User: The site on this 5-hydroxyisourate hydrolase from Bacteroidota mixes greasy side chains with charges and exposed backbone. How does a binder cover the first while satisfying the rest? Here are the sequences.

Target: MKKLFFLLLLCSSLAFSQEKFQLSTHILDISKGTGAPNVEVELRKQDNTNQNWLYVDKKMTDDKGRIKEFLPMNNSNFGIYKLIFKTKPYFANNKQESFYPFIEVVFEIKDNEHYHVPITLSANGYSTYRGN

Starting 87-residue minibinder: DNDSGDEADKLVVKDGIRYLVNAKYVEFGAKENEYAVLIRIFKINDDGSLELVDAALIPVKDNDLKIEVDAEVEGDEIVVTVRLVNQ

The two are predicted to dock like this:
Amino acid sequence: MKKLFFLLLLCSSLAFSQEKFQLSTHILDISKGTGAPNVEVELRKQDNTNQNWLYVDKKMTDDKGRIKEFLPMNNSNFGIYKLIFKTKPYFANNKQESFYPFIEVVFEIKDNEHYHVPITLSANGYSTYRGN
Amino acid sequence: DNDSGDEADKLVVKDGIRYLVNAKYVEFGAKENEYAVLIRIFKINDDGSLELVDAALIPVKDNDLKIEVDAEVEGDEIVVTVRLVNQ
Repeated sequence: MKKLFFLLLLCSSLAFSQEKFQLSTHILDISKGTGAPNVEVELRKQDNTNQNWLYVDKKMTDDKGRIKEFLPMNNSNFGIYKLIFKTKPYFANNKQESFYPFIEVVFEIKDNEHYHVPITLSANGYSTYRGN
Repeated sequence: DNDSGDEADKLVVKDGIRYLVNAKYVEFGAKENEYAVLIRIFKINDDGSLELVDAALIPVKDNDLKIEVDAEVEGDEIVVTVRLVNQ
């Protein structure tokens, strides 16, 4: 029965499912007209009992300024979150000063739909909206 | 005045100050091939450097139409017109 067991393991190994993710973001540098790469973005969730911000994860934007795979889709991610865009090193690397030491965007996940929470960015301004 | 089709510029003068109005296609969105037109107004400083003073981002379905931009002073405002046209 070792051959049958090996075949079952092989089928199991070949059937990798990718994790689905419920959150993405994108940073558009509107001064350059391009995405902002290599920006660290931290995700925190508000504890519904004491309003503290609990660490969830942190990731870097890719070469087009995106984080596509934030917050794995599982049973329920309902709650209040914030993204912390750590933009100061990005501007320092471009020899720029920014008014903002970092940018926080607070939002609420209320369903099992995907959430896209991007920013546009310049040294002295930002905007955000719910994307798709 | 640069008119490459995927980007367009217009120079305008308001109260003796030169401004560069720019419109270009950018990728912006959760997925690849999600596009917008980024409209920027730069102040042109005396040393020739550009200072961003305003911007707008307009989601669009495709990036295959030519961008045309015009800008005029109306009162105390710069009015920008952006058109997406067939080549």

Expert: We can compare each candidate with the reference, the best design so far. All structures and outcomes here are computed predictions, with no assay behind them.

User: The binder's L38 rests on target I30, and its R40 hydrogen-bonds to the backbone of target S31. Do L38V and R40M together bind more tightly or more loosely?

Expert: Far more loosely, by prediction, with no reliable pose. Valine shortens a greasy contact and methionine cannot replace arginine's hydrogen bond, so either may contribute.

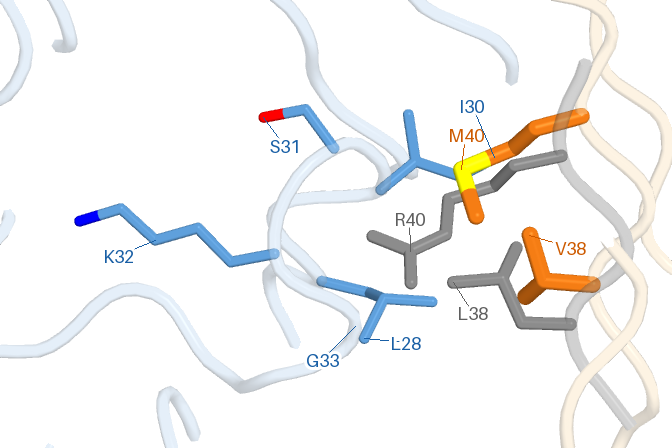
L38V and R40M near target I30 and S31, with old side chains gray, new ones orange and target residues blue. Throughout, dashed lines are the polar contacts of just the one model drawn; only those that persist from model to model count as bonds in the text.

User: Binder F28 lies against target Y129. Does F28M leave binding better or worse?

Expert: Worse, as modelled. Methionine still reaches Y129, and small contacts appear elsewhere, but binder E32 loses its salt bridge to target K68. A flat ring probably fills this spot better than a flexible chain.

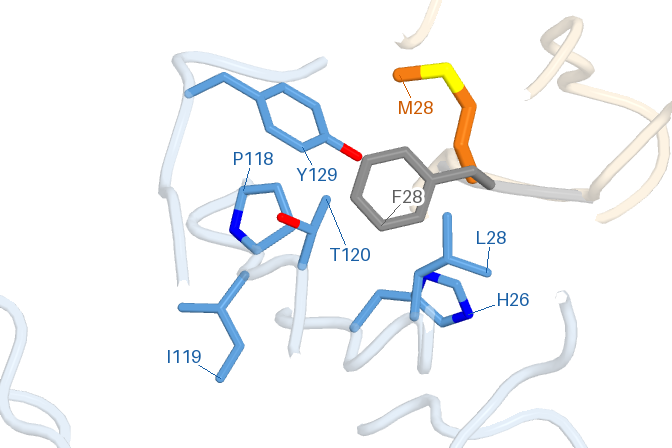
F28M among target H26, L28, P118 and Y129.

User: Binder V26 touches target L28 and G33. Is V26S a stronger binder?

Expert: No, it is predicted to be much weaker, and its placement is uncertain. A small polar serine probably leaves this nonpolar patch poorly covered.

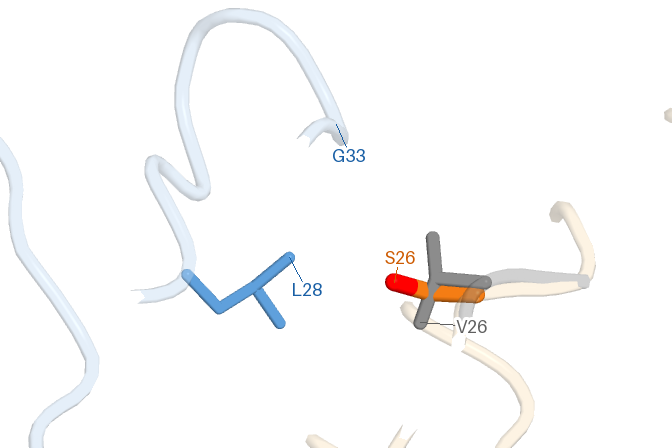
V26S, laid onto the earlier pose, beside target L28 and G33.

User: Binder G29 makes a backbone hydrogen bond to target R66, and L38 touches target I30. Is binding tighter or looser with G29F and L38F?

Expert: Much looser in the prediction, which finds no convincing arrangement. Either ring could crowd the interface, and the loop may need glycine's flexibility.

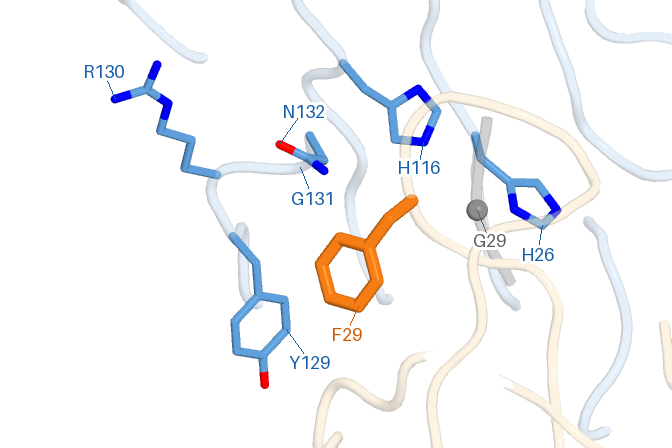
G29F near target H26, H116 and Y129.

User: Binder E27 forms a salt bridge with target R66. Is E27N better or worse?

Expert: Neither; predicted binding is about equal. Asparagine hydrogen-bonds to R66, suggesting that the negative charge is dispensable. The starting design remains the reference.

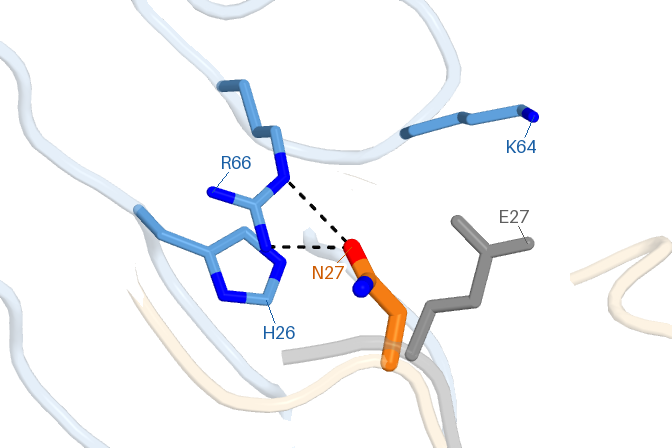
E27N beside target H26, K64 and R66.

User: Binder L57 sits against target L28. Does L57K make a stronger binder?

Expert: No, a far weaker one by prediction, without a dependable pose. Burying a charge against leucine is probably costly.

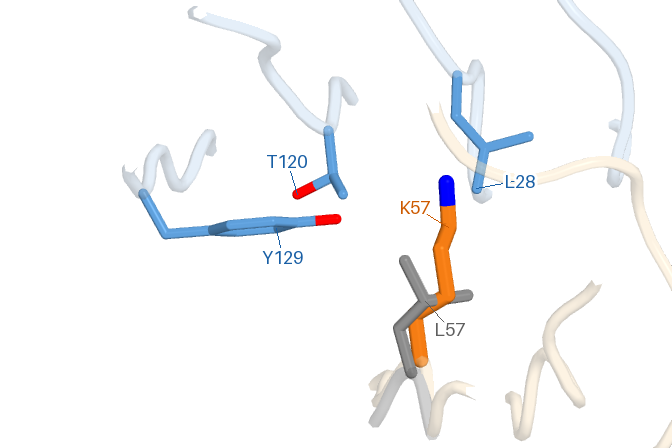
L57K, laid onto the earlier pose, near target L28, T120 and Y129.

User: Binder P59 has no steady contact with the target. Does P59F bind more tightly or more loosely?

Expert: More tightly, as computed. The phenylalanine reaches target Y129, probably adding aromatic packing that proline could not supply. This candidate becomes the reference.

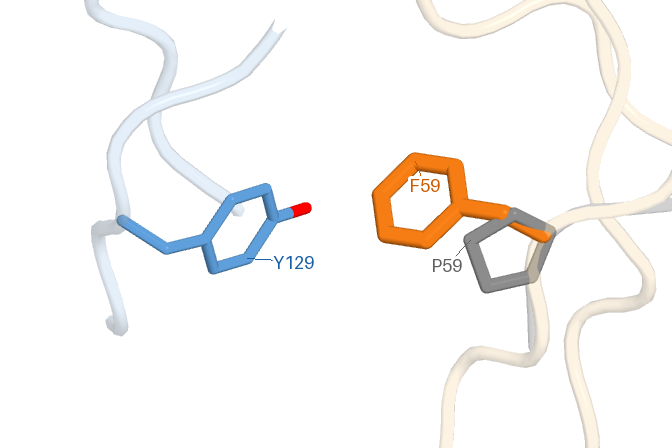
P59F beside target Y129.

User: Is L38V alone better or worse, given that binder L38 contacts target I30?

Expert: The prediction is worse. Valine keeps the contact, and binder A55 replaces L52 against I30, while binder R40 gains a bond to the backbone of target K32. The shorter side chain may fit less snugly. The milder loss hints that R40M mattered in the earlier pair, though the reference has changed.

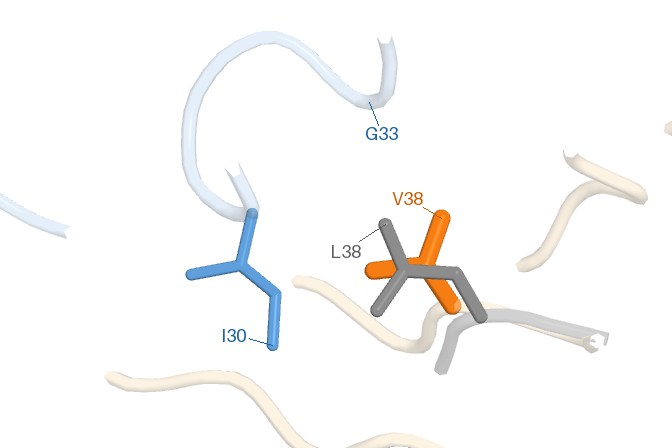
L38V near target I30 and G33.

User: Binder R40 hydrogen-bonds to the backbone of target I30 and S31. Is R40E stronger?

Expert: No, it is modelled as far weaker, with no trustworthy pose. Backbone carbonyls need a hydrogen-bond donor, which glutamate, like methionine, lacks. That probably explains the loss.

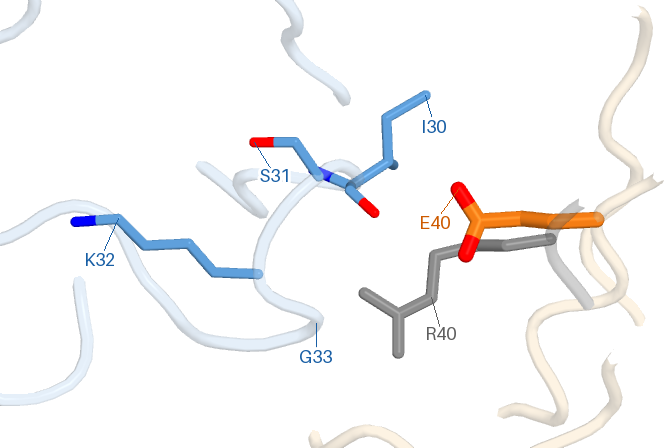
R40E near target I30, S31, K32 and G33.

User: Binder S4 makes no lasting target contact, and K31 bonds through its backbone to target R66. Do S4A and K31N tighten or loosen binding?

Expert: They are predicted to tighten it, and both enter the reference. A4 still has no steady contact and N31 keeps the same bond, so the contacts neither explain the gain nor show which substitution earns it.

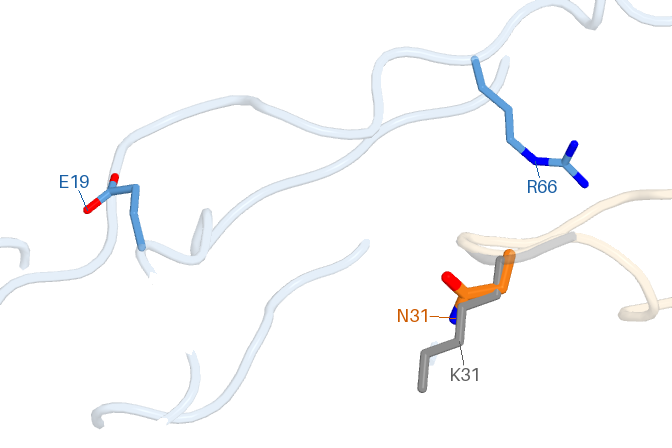
K31N near target E19 and R66.

User: Binder V85 has no regular contact with the target. Is V85T better or worse?

Expert: Neither; computed binding is about the same. Threonine is similar in shape and also stays clear of the target. The reference keeps valine.

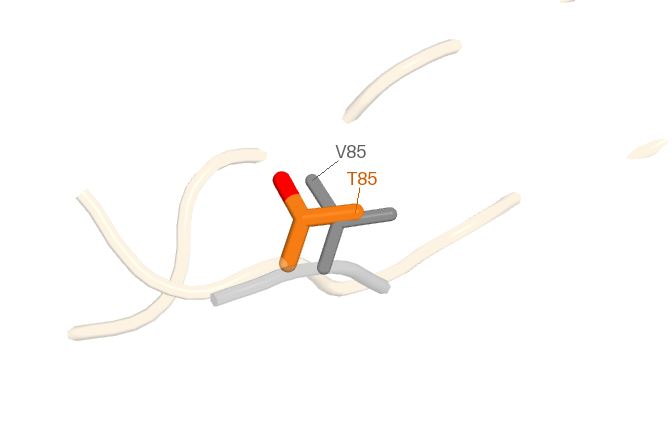
V85T, with no target residue close enough to draw.

User: Binder E27 pairs with target R66, and L57 touches target L28. Do E27K and L57Y give a stronger binder?

Expert: No, the prediction is much weaker, with no clear placement. Lysine may repel R66, and tyrosine may be too bulky beside L28, but their effects cannot be separated.

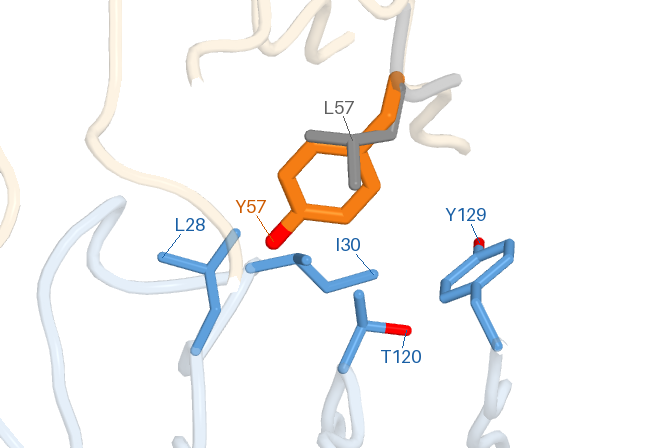
L57Y, laid onto the earlier pose, near target L28, I30 and Y129.

User: Binder A30 touches target H116 and bonds to it through the backbone, while E32 only grazes target R66 and K68. Tighter or looser with A30N and E32Q?

Expert: Far looser, as predicted. N30 just brushes target H116, G131 and N132, Q32 hardly reaches N132, and binder N31 loses its bond to target R66. The loop seems to sit less well, through either change or both.

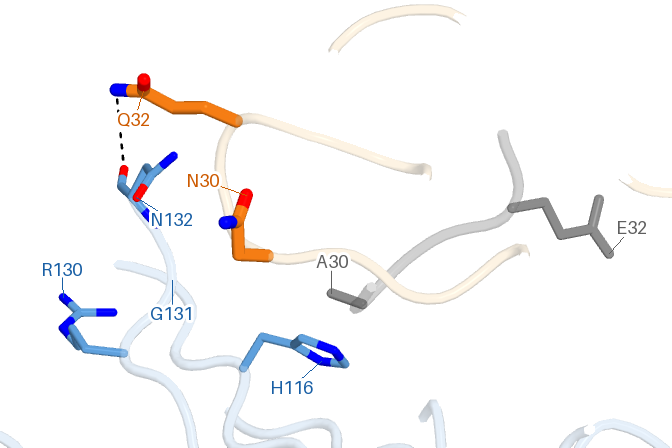
A30N and E32Q near target H116, G131 and N132, with the old binder laid onto the new pose.

User: Binder K24 hydrogen-bonds to the backbone of target G33, and E27 pairs with target R66. Are K24R and E27M better or worse?

Expert: Much worse in the model. R24 only skims target K32 and G33, and M27 skims target H26 and R66. Binder N31 also lets go of R66, although binder E32 gains a salt bridge to target K64. Losing polar anchors at both positions is the likely cost.

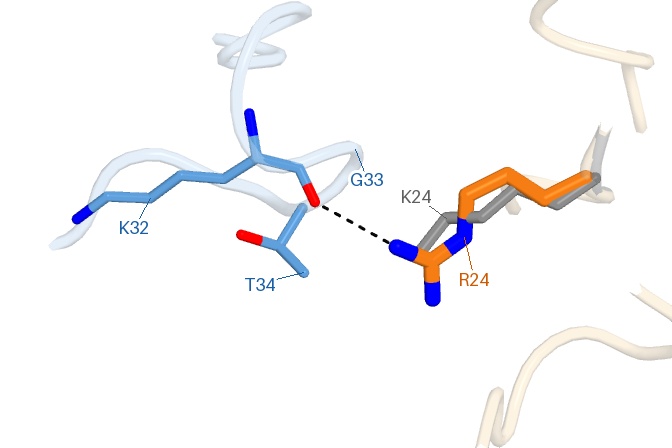
K24R near target K32, G33 and T34.

User: Binder V26 contacts target L28 and G33, and the G29 backbone bonds to target H26 and R66. Is the candidate with V26I and G29A stronger?

Expert: No, it is expected to be far weaker, and no credible pose emerges. Each adds just one carbon, suggesting little spare room at one or both positions, or a backbone shape that needs glycine.

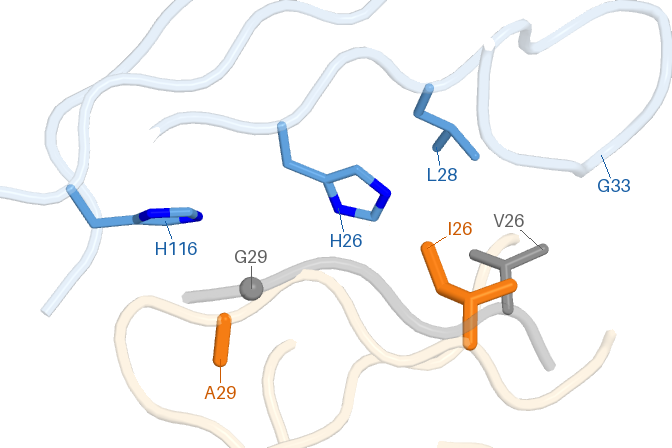
V26I and G29A near target H26, L28, G33 and H116.

User: Binder E27 has its salt bridge to target R66, and A30 packs and bonds with target H116. Do E27D and A30P bind more tightly or more loosely?

Expert: More tightly, by prediction, so both join the reference. D27 makes a backbone hydrogen bond with R66, and P30 lies against target Y129. Binder N31 now touches target G131 and bonds to the backbone of target N132, while binder E32 meets H116. The backbone bonds of binder G29 and N31 to R66 disappear, as does G29's to target H26. Proline may hold the loop in a better-fitting shape, but neither substitution is tested alone.

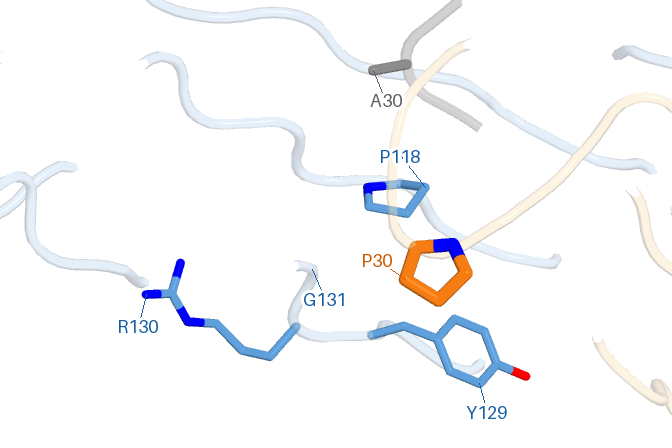
A30P near target P118, Y129 and G131, with the old binder laid onto the new pose.

User: Binder K24 touches target G33 and bonds to its backbone, and N31 engages target G131 and N132. Are K24D and N31Q better or worse?

Expert: Worse, as computed. D24 has no steady contact and Q31 only brushes target H116, R130 and G131, though binder L52 picks up target I30. Aspartate cannot donate lysine's hydrogen bond, and glutamine may be too long for its place.

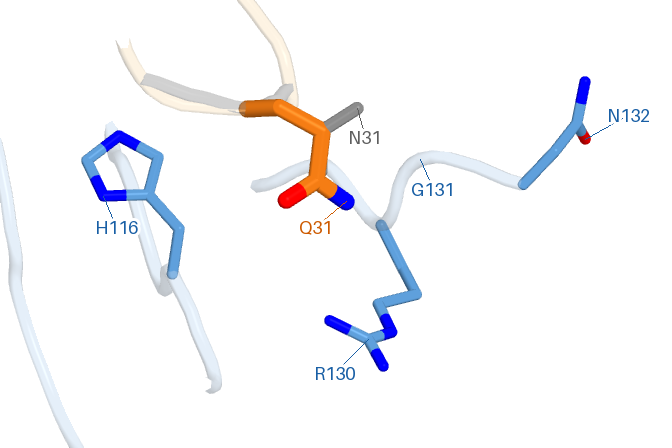
N31Q near target H116, R130, G131 and N132.

User: Binder R40 bonds to the backbone of target S31 and K32, and L52 rests on S31. Do R40I and L52V make a stronger binder?

Expert: No, a much weaker one is predicted. Both new residues scarcely reach target I30, and the binder shifts. Its G29 regains backbone bonds to target H26 and R66, and its V26 touches target G33. But binder K24 loses its bond to G33, D27 its bond to R66, and P30 its contact with target Y129. This again fits a need for arginine, although L52V may contribute.

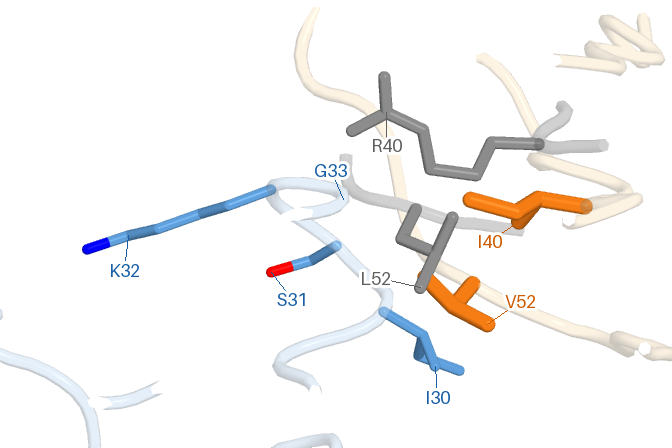
R40I and L52V near target I30, S31, K32 and G33.

User: Which design is best overall?

Expert: The one carrying S4A, E27D, A30P, K31N and P59F. It is predicted to bind far better than the starting design, with a confidently modelled interface.

Final sequence: DNDAGDEADKLVVKDGIRYLVNAKYVDFGPNENEYAVLIRIFKINDDGSLELVDAALIFVKDNDLKIEVDAEVEGDEIVVTVRLVNQ

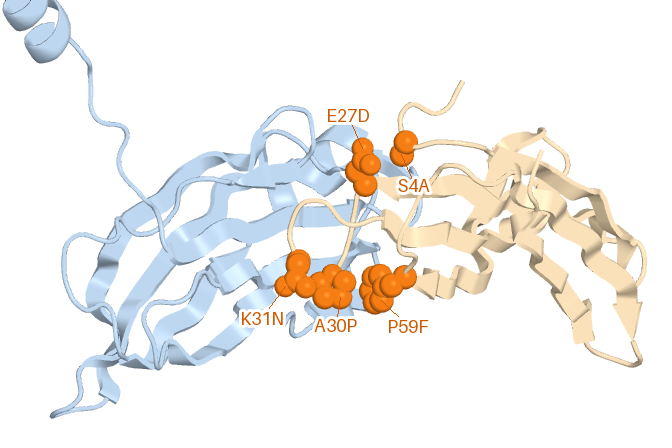
The final complex, with the target pale blue, the binder pale orange and side chains that differ from the start as orange spheres.

User: What does this target want from a binder?

Expert: The predictions favor a nonpolar center with hydrogen bonds around it. Binder F28 lies among target H26, L28, P118, I119, T120 and Y129, while binder F59 and P30 also cover Y129. Binder V26 and L57 cover target L28, and leucine does better than valine at binder position 38.

Around that center, the predictions favor donors facing the target's backbone: binder R40 for S31 and K32, K24 for G33, and N31 for N132. Binder position 27, beside target R66, accepts glutamate, asparagine or aspartate, and a salt bridge appears optional.

They disfavor serine at binder position 26, lysine at 57, methionine at 28 and replacing R40 with a side chain that cannot donate hydrogen bonds. Enlarging binder G29 or putting lysine or methionine at position 27 also looks risky, though that evidence comes only from paired substitutions.